Polar ground, small greasy patches: a nanobody on a DUF2511 protein

Some target surfaces offer a binder one deep greasy pocket. This one does not. It presents acidic side chains, amide groups and exposed backbone, with only small hydrophobic patches between them. A binder has to satisfy the charges and hydrogen bonds while still finding something to pack against.

The target is a DUF2511 domain-containing protein from Pseudomonas, and the binder is a nanobody, a single antibody domain. Every structure and every binding outcome described here is computed, not measured.

Target sequence: MIQGLKFTVITVCVLAAFNCAAGTKTQTVSRVDFAEAWPFTVDSVDLTCEGPSPKALARTDDGTVYALNGSARSAAKSRGWADGRDITKPSPTMPSVKMDYSNIVQIAQELCQGS

Starting nanobody sequence: EVQLVESGGGLVQPGGSLRLSCAASGRVSSLETMAWFRQAPGQEREFVAGINLNSGETLYADSVRGRFTNSRDNSKNTLYLQMNSLRAEDTAVYYCAASLIPNLERVRRPERIHYWGQGTLVTVSS

Folding the sequences together gives this model.
């Protein structure tokens, strides 16, 4: 078994160093930003974006990463991402479907474009 | 992608007026709020005026309330800032700003802005 402590330490150091180097763009969004239009069952998420085919991602406080758009969902199995619809509230006007979060996808996608 | 282009800056005497314009292009239908910010030399970028594009609700910094009026074209593609009774402390680079966030109080913070113009200089000097 690979010693999880060494792997965990390496991952944390890389992520922390990467974030400290300010190369990774993130944006936190929360219920306050969107009021009744807030679509998620959690109060806030950290948005990120990967690649030129932008993969819109949300990270919750427990560290789980959720795929928010089709590009991210197509890679989710290999990347270990959950489906963002798993944390999305039912629509208040049509409860058989999930609330729309396309504006949040767009915010995340702008993080890929942020130069 | 959204592009914002400001115009209308210049030199004006104290007590004078200017009107700034901001033309928005690209994926403008997704914008929820627009605003004006300003930055004087050595200062942080500060909120001046904002508008919710759906409701028309406006919000002003205390320092400009009653002197500046934020308005927009019916097409929602052009934002205006009418600046009256200008003072020396209004001297700054003025930035057009747009956000995908609908809460106008939240977009007083620059980190809630998703698109910035390049700025137009306003100098109030005798």
């Amino acid at each position: 078994m690979i010693q999880g402590l060494k792997f965990t330490v390496i991952t944390v150091c890389v992520l922390a160093a990467f974030n400290c180097a300010a190369g990774t763009k993130t944006q936190t969004v929360s219920r306050v930003d969107f009021a009744e239009a807030w679509p998620f069952t959690v109060d806030s998420v950290d948005l990120t974006c990967e690649g030129p085919s932008p993969k819109a991602l949300a990270r919750t406080d427990d560290g789980t990463v959720y795929a928010l758009n089709g590009s991210a969902r197509s890679a989710a199995k290999s990347r270990g991402w959950a489906d963002g619809r798993d944390i999305t509230k039912p629509s208040p006007t049509m409860p058989s479907v999930k609330m729309d979060y396309s504006n949040i996808v767009q915010i995340a996608q702008e993080l890929c474009q942020g130069s | 992608e959204v592009q914002l282009v400001e115009s209308g800056g210049g030199l004006v005497q104290p007590g004078g007026s200017l009107r700034l314009s901001c033309a928005a292009s690209g994926r403008v239908s997704s914008l929820e709020t627009m605003a004006w910010f300003r930055q004087a030399p050595g200062q942080e970028r500060e909120f001046v005026a904002g508008i919710n594009l759906n409701s028309g609700e406006t919000l002003y910094a205390d320092s400009v309330r009653g002197r500046f009026t934020n308005s927009r074209d019916n097409s929602k593609n052009t934002l205006y800032l009418q600046m009256n009774s200008l003072r020396a402390e209004d001297t700054a680079v003025y930035y057009c700003a747009a956000s995908l966030i609908p809460n106008l109080e939240r977009v007083r913070r620059p980190e809630r802005i998703h698109y910035w113009g390049q700025g137009t200089l306003v100098t109030v000097s005798s």

Numbering simply runs along each chain as shown, so it won't match standard antibody schemes. On the target, the site combines strand residues Q27 and T28, helix residues V32, D33 and F34, and a second helical stretch from S102 to E110. The starting nanobody meets it mostly with CDR3, its longest loop, helped by CDR1. Binder residues R106 and R112 both form salt bridges with target D33, while L100 and I101 supply greasy contacts. This nanobody is the baseline for the design that follows.

In a hypothetical where the baseline acquires Y115V, which direction would binding move?

Result: Downward, most likely; the design is predicted to bind worse. Y115 sits in CDR3, where its side chain hydrogen-bonds to target Q106 and E110 and packs against E110. V115 keeps no lasting contact with the target. Valine has no polar group to offer, which probably explains much of the loss. Packing by binder R27 on Q106 and by I101 on F34 disappears too. The baseline is unchanged.

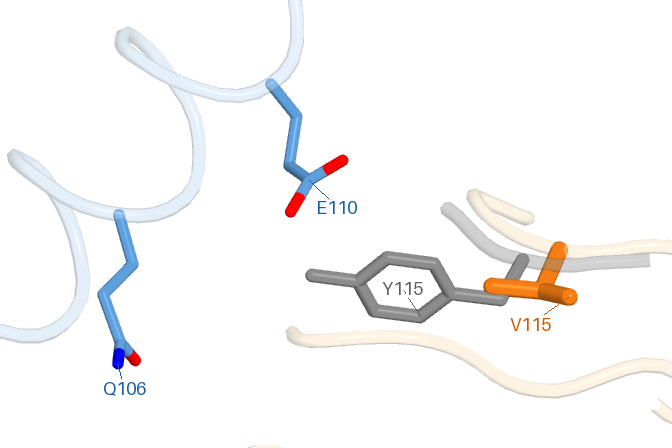
Y115V beside target residues Q106 and E110, with the old side chain in gray, the new one in orange and the target in blue. Throughout, dashed lines are the polar contacts of just the one model drawn; the text follows the consensus of the predictions, so the two can differ.

Does I101W improve binding to the target?

Result: No, it is predicted to make binding far worse. I101 is a CDR3 residue that packs against target D33 and F34. With tryptophan there, the model no longer settles on a trustworthy placement, so the new contacts can't be read. A likely reason is size: tryptophan is much bulkier than isoleucine and may not fit the same space. The starting design remains the baseline.

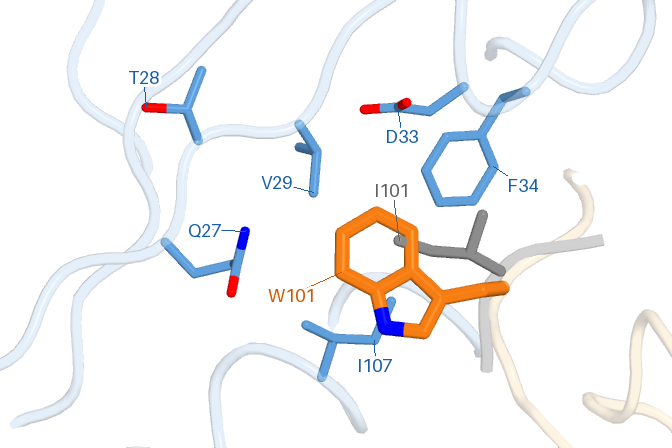
I101W with target residues Q27, T28, V29, D33, F34 and I107.

Could N103R boost the affinity of the binder for the target?

Result: No, binding likely stays level. The binder's N103, in CDR3, uses its side chain to hydrogen-bond to the backbone of target V32 and packs on D33. R103 keeps both contacts, adds packing on F34, and gains a hydrogen bond between its own backbone and that of D33. The extra contacts bring no predicted gain. Arginine's positive charge is at least compatible with a neighboring aspartate, which may help explain why it is tolerated. The baseline stays put.

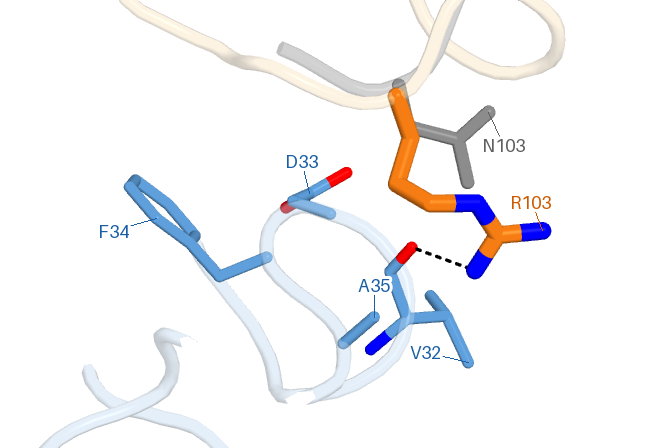
N103R near target residues V32, D33, F34 and A35.

In what direction, if any, would S30E, E32H, L100N and H114A together move binding to the target?

Result: Downward, and by a large predicted margin. The first two substitutions are in CDR1, the others in CDR3. In the baseline, S30 hydrogen-bonds to target Q106, E32 to target N103, and H114 to Q27; L100 packs on Q106 and I107, and H114 also packs on I107. The new complex isn't modelled reliably enough to say what replaces these. Swapping greasy L100 for polar asparagine beside I107 may hurt, but the four changes can't be separated. The design is set aside.

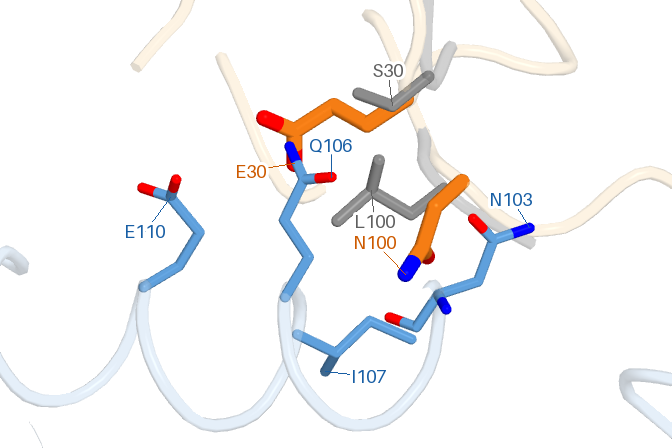
S30E and L100N, with the variant laid onto the earlier design's pose, near target residues N103, Q106, I107 and E110.

What is the expected affinity change for the R112L variant?

Result: A decrease. R112, in CDR3, does two jobs: its side chain hydrogen-bonds to the backbone of target T28 and forms a salt bridge with target D33. L112 makes only slight contact with Q27 and D33. Leucine carries no charge, so it can't answer the aspartate, and that is the probable cause of the predicted loss. R112 stays in the baseline.

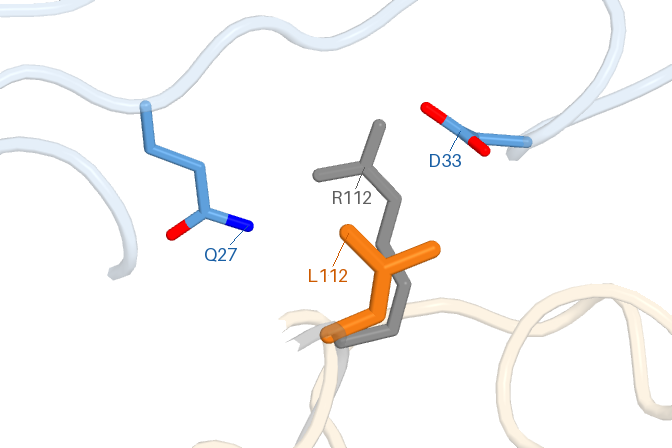
R112L with the old binder laid onto the new pose, near target residues Q27 and D33.

Suppose the baseline acquires S30K: which way would binding move?

Result: Upward, most likely; the design is predicted to bind better. S30 lies in CDR1 and makes one hydrogen bond to target Q106. K30 hydrogen-bonds to target S102 instead, gains a hydrogen bond from its own backbone to target N103, and packs on N103 and Q106. The longer side chain probably helps by covering more of the target than serine can. S30K is carried forward into a new baseline.

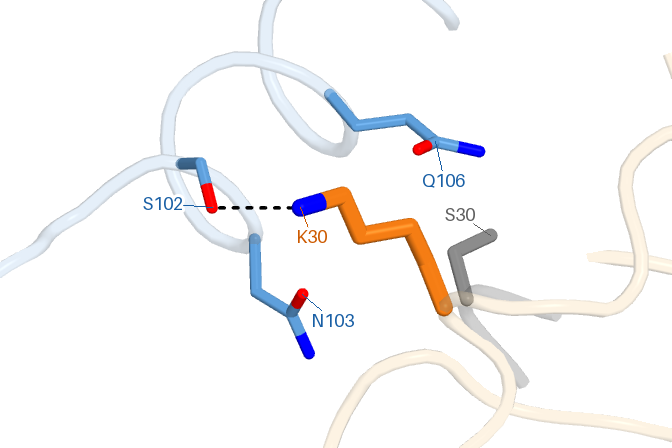
S30K near target residues S102, N103 and Q106.

Does combining N103T, R112H, H114R and Y115F improve binding to the target?

Result: No, it is predicted to make binding far worse. All four positions are in CDR3. In the baseline, N103 holds the V32 backbone and D33, R112 reaches the T28 backbone and pairs with D33, H114 contacts Q27 and I107, and Y115 contacts Q106 and E110. The model gives no dependable arrangement for the variant. Histidine is a weaker positive charge than arginine, so R112H may contribute, though nothing here isolates it. The baseline with K30 stands.

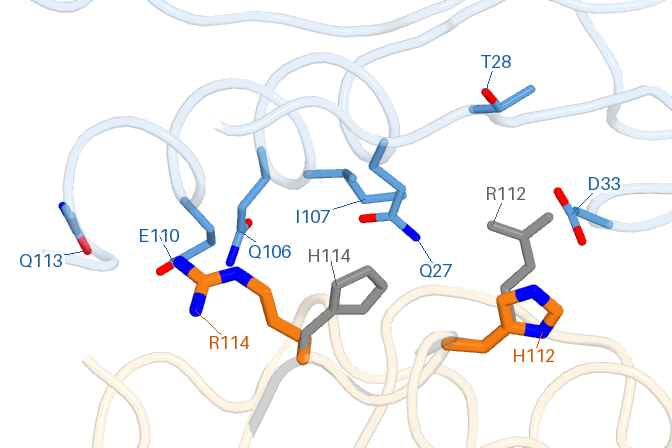
R112H and H114R, with the variant laid onto the earlier design's pose, near target residues Q27, T28, D33, Q106, I107, E110 and Q113.

Could the set I101V, R112S, H114K and Y115E strengthen the binder's hold on the target?

Result: No, it is predicted to weaken binding, and the drop is large. These are again CDR3 positions. The baseline has I101 packed on target D33 and F34, R112 paired with D33, H114 touching Q27 and I107, and Y115 bonded to Q106 and E110. What the new side chains do remains unclear, because the modelled pose is unreliable. Y115E would set one negative charge near another, target E110, a plausible problem but not a proven culprit. None of the four is kept.

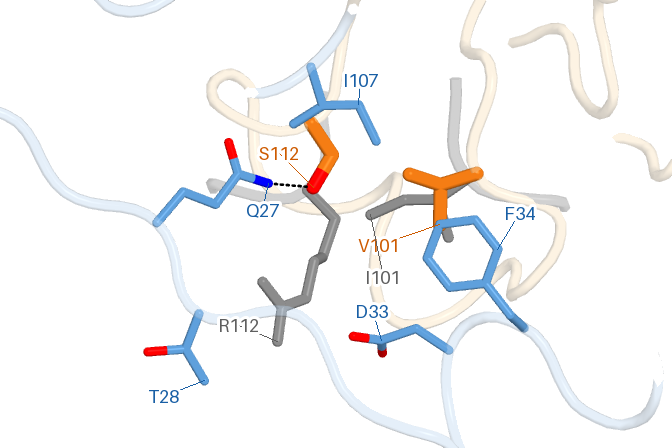
I101V and R112S near target residues Q27, T28, D33, F34 and I107.

In what direction, if any, would T33I move binding to the target?

Result: Upward; binding is predicted to improve. T33 is in CDR1, but neither the threonine nor the isoleucine that replaces it makes a lasting contact with the target. The contacts therefore don't explain the gain. An indirect effect within the nanobody is possible, but nothing shown here demonstrates one. T33I joins S30K in the new baseline.

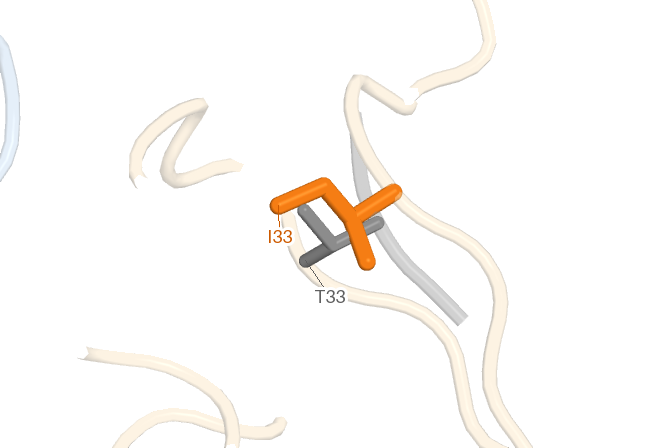
T33I, with no target residue close enough to be drawn.

What is the expected affinity change when R27F, R106E, H114R and Y115N are made together?

Result: A decrease, and a large one. R27 belongs to CDR1 and only grazes target Q106 in this baseline. The other three are in CDR3: R106 packs on V32 and D33 and forms a salt bridge with D33, H114 meets Q27 and I107, and Y115 meets Q106 and E110. The variant's contacts can't be modelled with confidence. R106E reverses a charge facing target D33, so repulsion may play a part, but the blame can't be assigned. The baseline is retained.

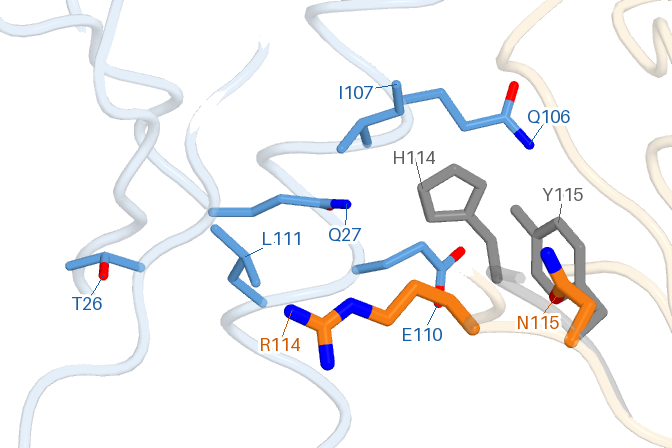
H114R and Y115N, with the variant laid onto the earlier design's pose, near target residues T26, Q27, Q106, I107, E110 and L111.

If the baseline acquires T58E, which direction would binding move?

Result: Probably nowhere; it is predicted to stay flat. Position 58 is in CDR2, and neither threonine nor glutamate there has a lasting contact with the target. With no direct partner to gain or lose, a neutral outcome is unsurprising. T58 remains in the baseline.

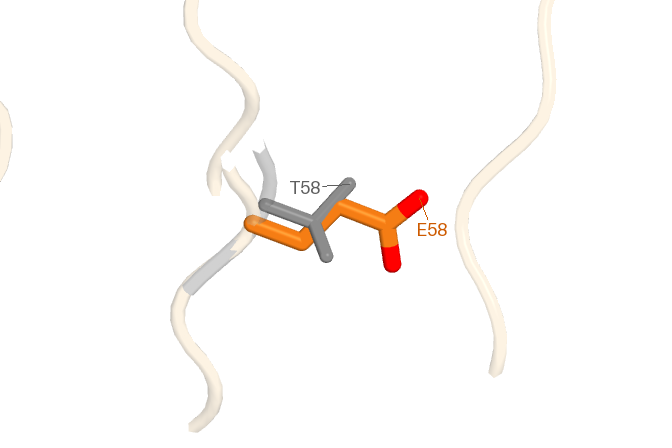
T58E, with no target residue close enough to be drawn.

Does N103D improve binding to the target?

Result: No, it is predicted to make binding far worse. In the current baseline, the binder's N103 hydrogen-bonds through its side chain to the backbone of target V32, shares a backbone-to-backbone hydrogen bond with target D33, and packs on D33. D103 keeps only the packing. The two side chains are similar in size, but aspartate brings a negative charge up against another aspartate, and that repulsion probably matters. It also fits the earlier result that positively charged arginine is tolerated here. N103 stays.

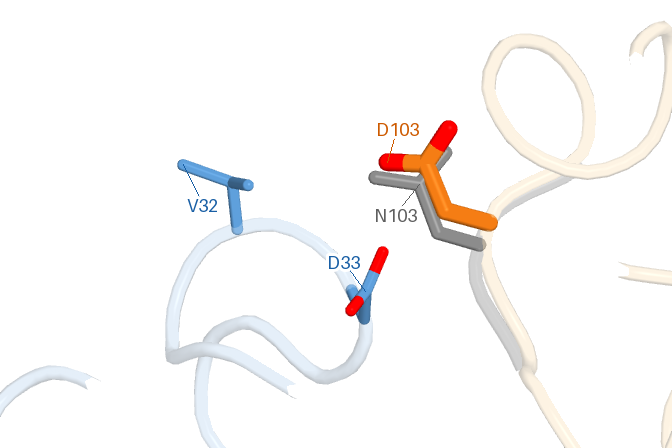
N103D near target residues V32 and D33.

Could R112S boost the affinity of the binder for the target?

Result: No, it is predicted to weaken binding by a large margin. The serine loses both the hydrogen bond to the T28 backbone and the salt bridge with target D33, leaving a faint touch on Q27. The damage spreads: K30, E32 and L100 all lose their hydrogen bonds to target N103, though K30 picks up packing on Q106. As with R112L, a short uncharged side chain probably can't replace arginine's charge. The baseline keeps R112.

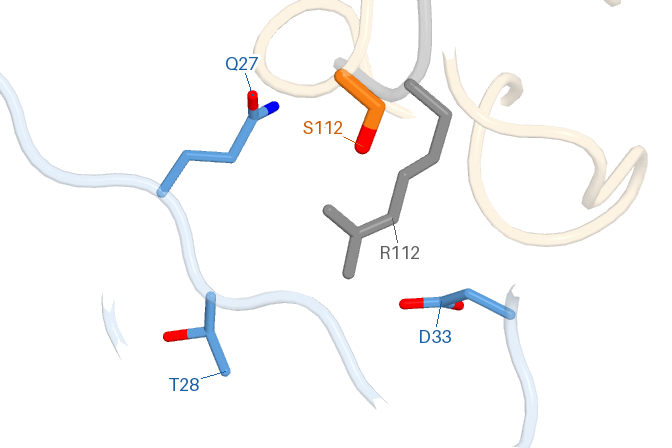
R112S near target residues Q27, T28 and D33.

In what direction, if any, would K30V, L100W, N103Y and E111G move binding as a group?

Result: Downward, with a large predicted loss. K30 is in CDR1 and the rest are in CDR3. The baseline has K30 hydrogen-bonded to target S102 and N103, L100 packed on Q106 and I107 with a backbone hydrogen bond to N103, the binder's N103 gripping V32 and D33, and E111 using its backbone to bond with Q27. No reliable pose emerges for the variant. Two much larger aromatic side chains in CDR3 may crowd the interface, but the individual effects are unknown. All four are dropped.

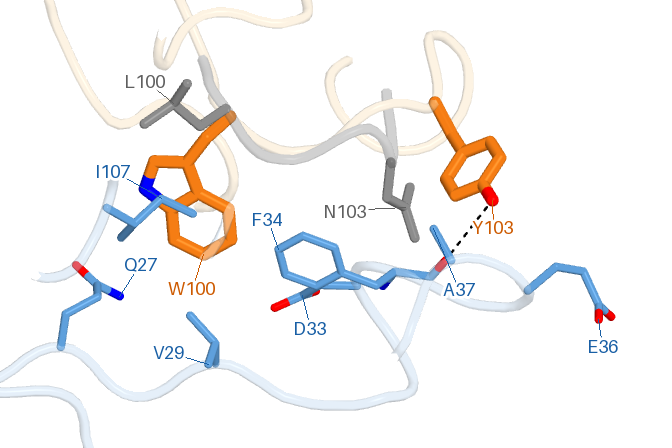
L100W and N103Y near target residues Q27, V29, D33, F34, E36, A37 and I107.

What is the expected affinity change for the variant carrying V28I, K30L, E105D and Y115H?

Result: An increase. V28 and K30 are in CDR1, E105 and Y115 in CDR3. Positions 28 and 105 have no lasting target contact before or after. L30 gives up K30's hydrogen bond to S102, keeps the backbone bond to target N103, and packs on N103 and Q106. H115 keeps a hydrogen bond to E110 but loses Y115's bond to Q106 and its packing on E110. Leucine's greasy packing may compensate for lost polar contacts, but the gain belongs to the set, not to any one member. All four enter the new baseline.

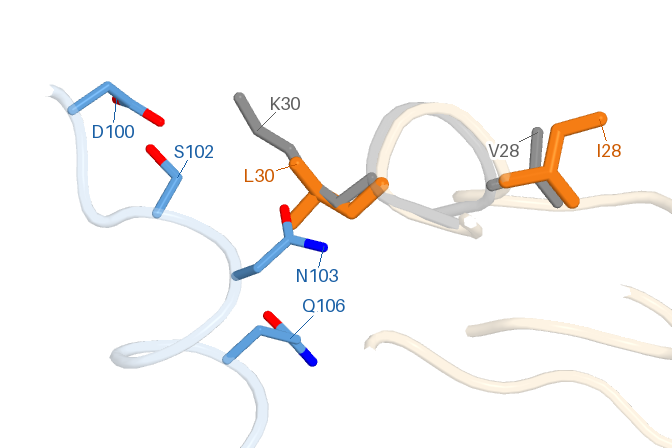
V28I and K30L near target residues D100, S102, N103 and Q106.

Picture the baseline with L30M, L100I, I101L and H114R: which way would binding move?

Result: Downward, most likely, and far down. L30 is in CDR1, the others in CDR3. Three of the four swap one greasy residue for another, while H114R adds a larger, charged side chain where histidine bonds to Q27 and packs on I107. The baseline's L30 and L100 both contact target N103 and Q106, L100 also packs on I107, and I101 packs on D33 and F34. With no trustworthy pose for the variant, the contacts don't reveal which change does the harm. The baseline holds.

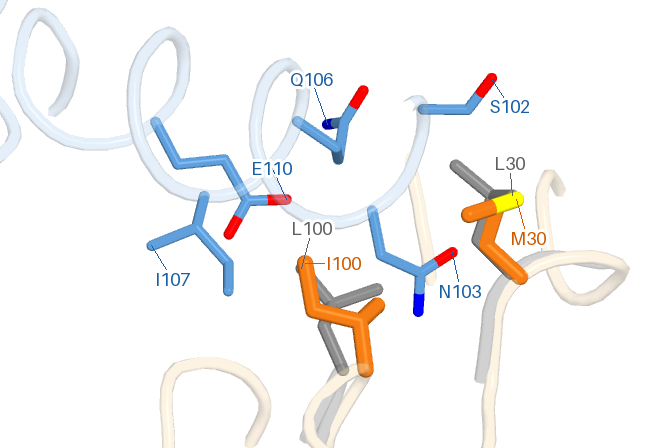
L30M and L100I, with the variant laid onto the earlier design's pose, near target residues S102, N103, Q106, I107 and E110.

Does R106H improve binding to the target?

Result: No, it is predicted to make binding worse. R106, in CDR3, packs on target V32 and D33 and forms a salt bridge with D33. H106 still packs on V32 and hydrogen-bonds to D33, but the salt bridge is gone. Histidine's weaker positive charge is the likely reason that a hydrogen bond alone falls short. R106 stays in the baseline.

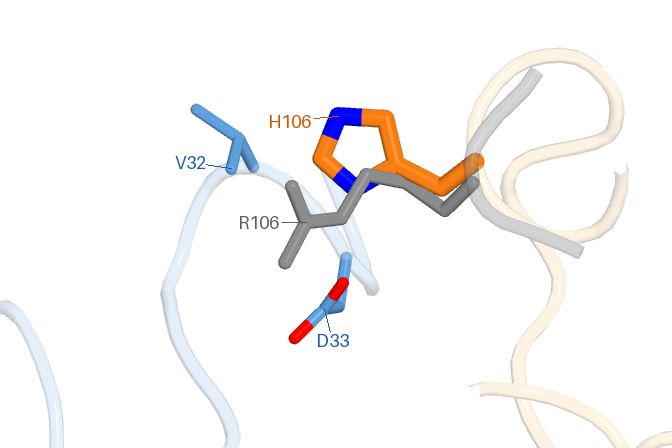
R106H near target residues V32 and D33.

The best design overall is therefore the one carrying V28I, S30L, T33I, E105D and Y115H relative to the start. It is predicted to bind far better than the starting nanobody, and its modelled interface is confident.

Final nanobody sequence: EVQLVESGGGLVQPGGSLRLSCAASGRISLLEIMAWFRQAPGQEREFVAGINLNSGETLYADSVRGRFTNSRDNSKNTLYLQMNSLRAEDTAVYYCAASLIPNLDRVRRPERIHHWGQGTLVTVSS

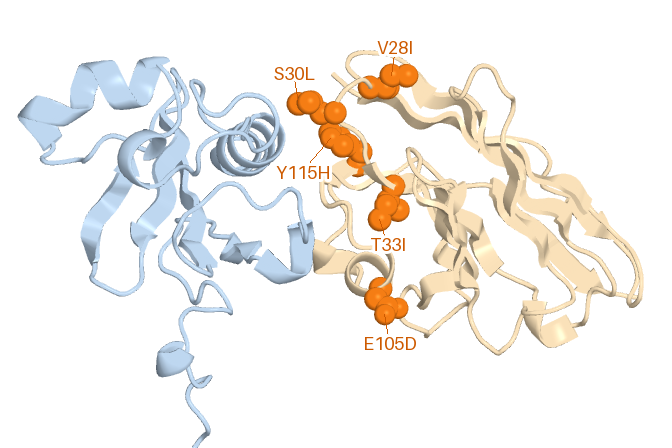
The whole final complex, with the target in pale blue, the binder in pale orange and the side chains that differ from the start as orange spheres.

What does this target want from a binder? Above all, the predictions favor positive charge facing target D33. Arginine at 112 is the clearest case: leucine and serine each lose ground when tried alone. Arginine at 106 is also favored, since even histidine, which keeps a hydrogen bond to D33, is predicted to be weaker. At binder position 103, asparagine works and arginine is tolerated, while aspartate should be avoided so close to D33.

The greasy contacts call for restraint. Isoleucine at 101 suits the surface by D33 and F34, and tryptophan is strongly disfavored. L100 and H114 make useful-looking contacts around Q106, I107 and Q27, but they were changed only in groups, so keeping them is the cautious choice rather than a proven need.

At position 30, the predictions favor a side chain longer than serine that can lie over target N103 and Q106. Lysine helps on its own; leucine appears in a better design, but only alongside other changes. At 115, a side chain able to hydrogen-bond to E110 looks sensible: valine alone is worse, while histidine is acceptable within an improved set. Finally, T33I is a reminder that a substitution can be predicted to help without touching the target, for reasons the contacts don't show.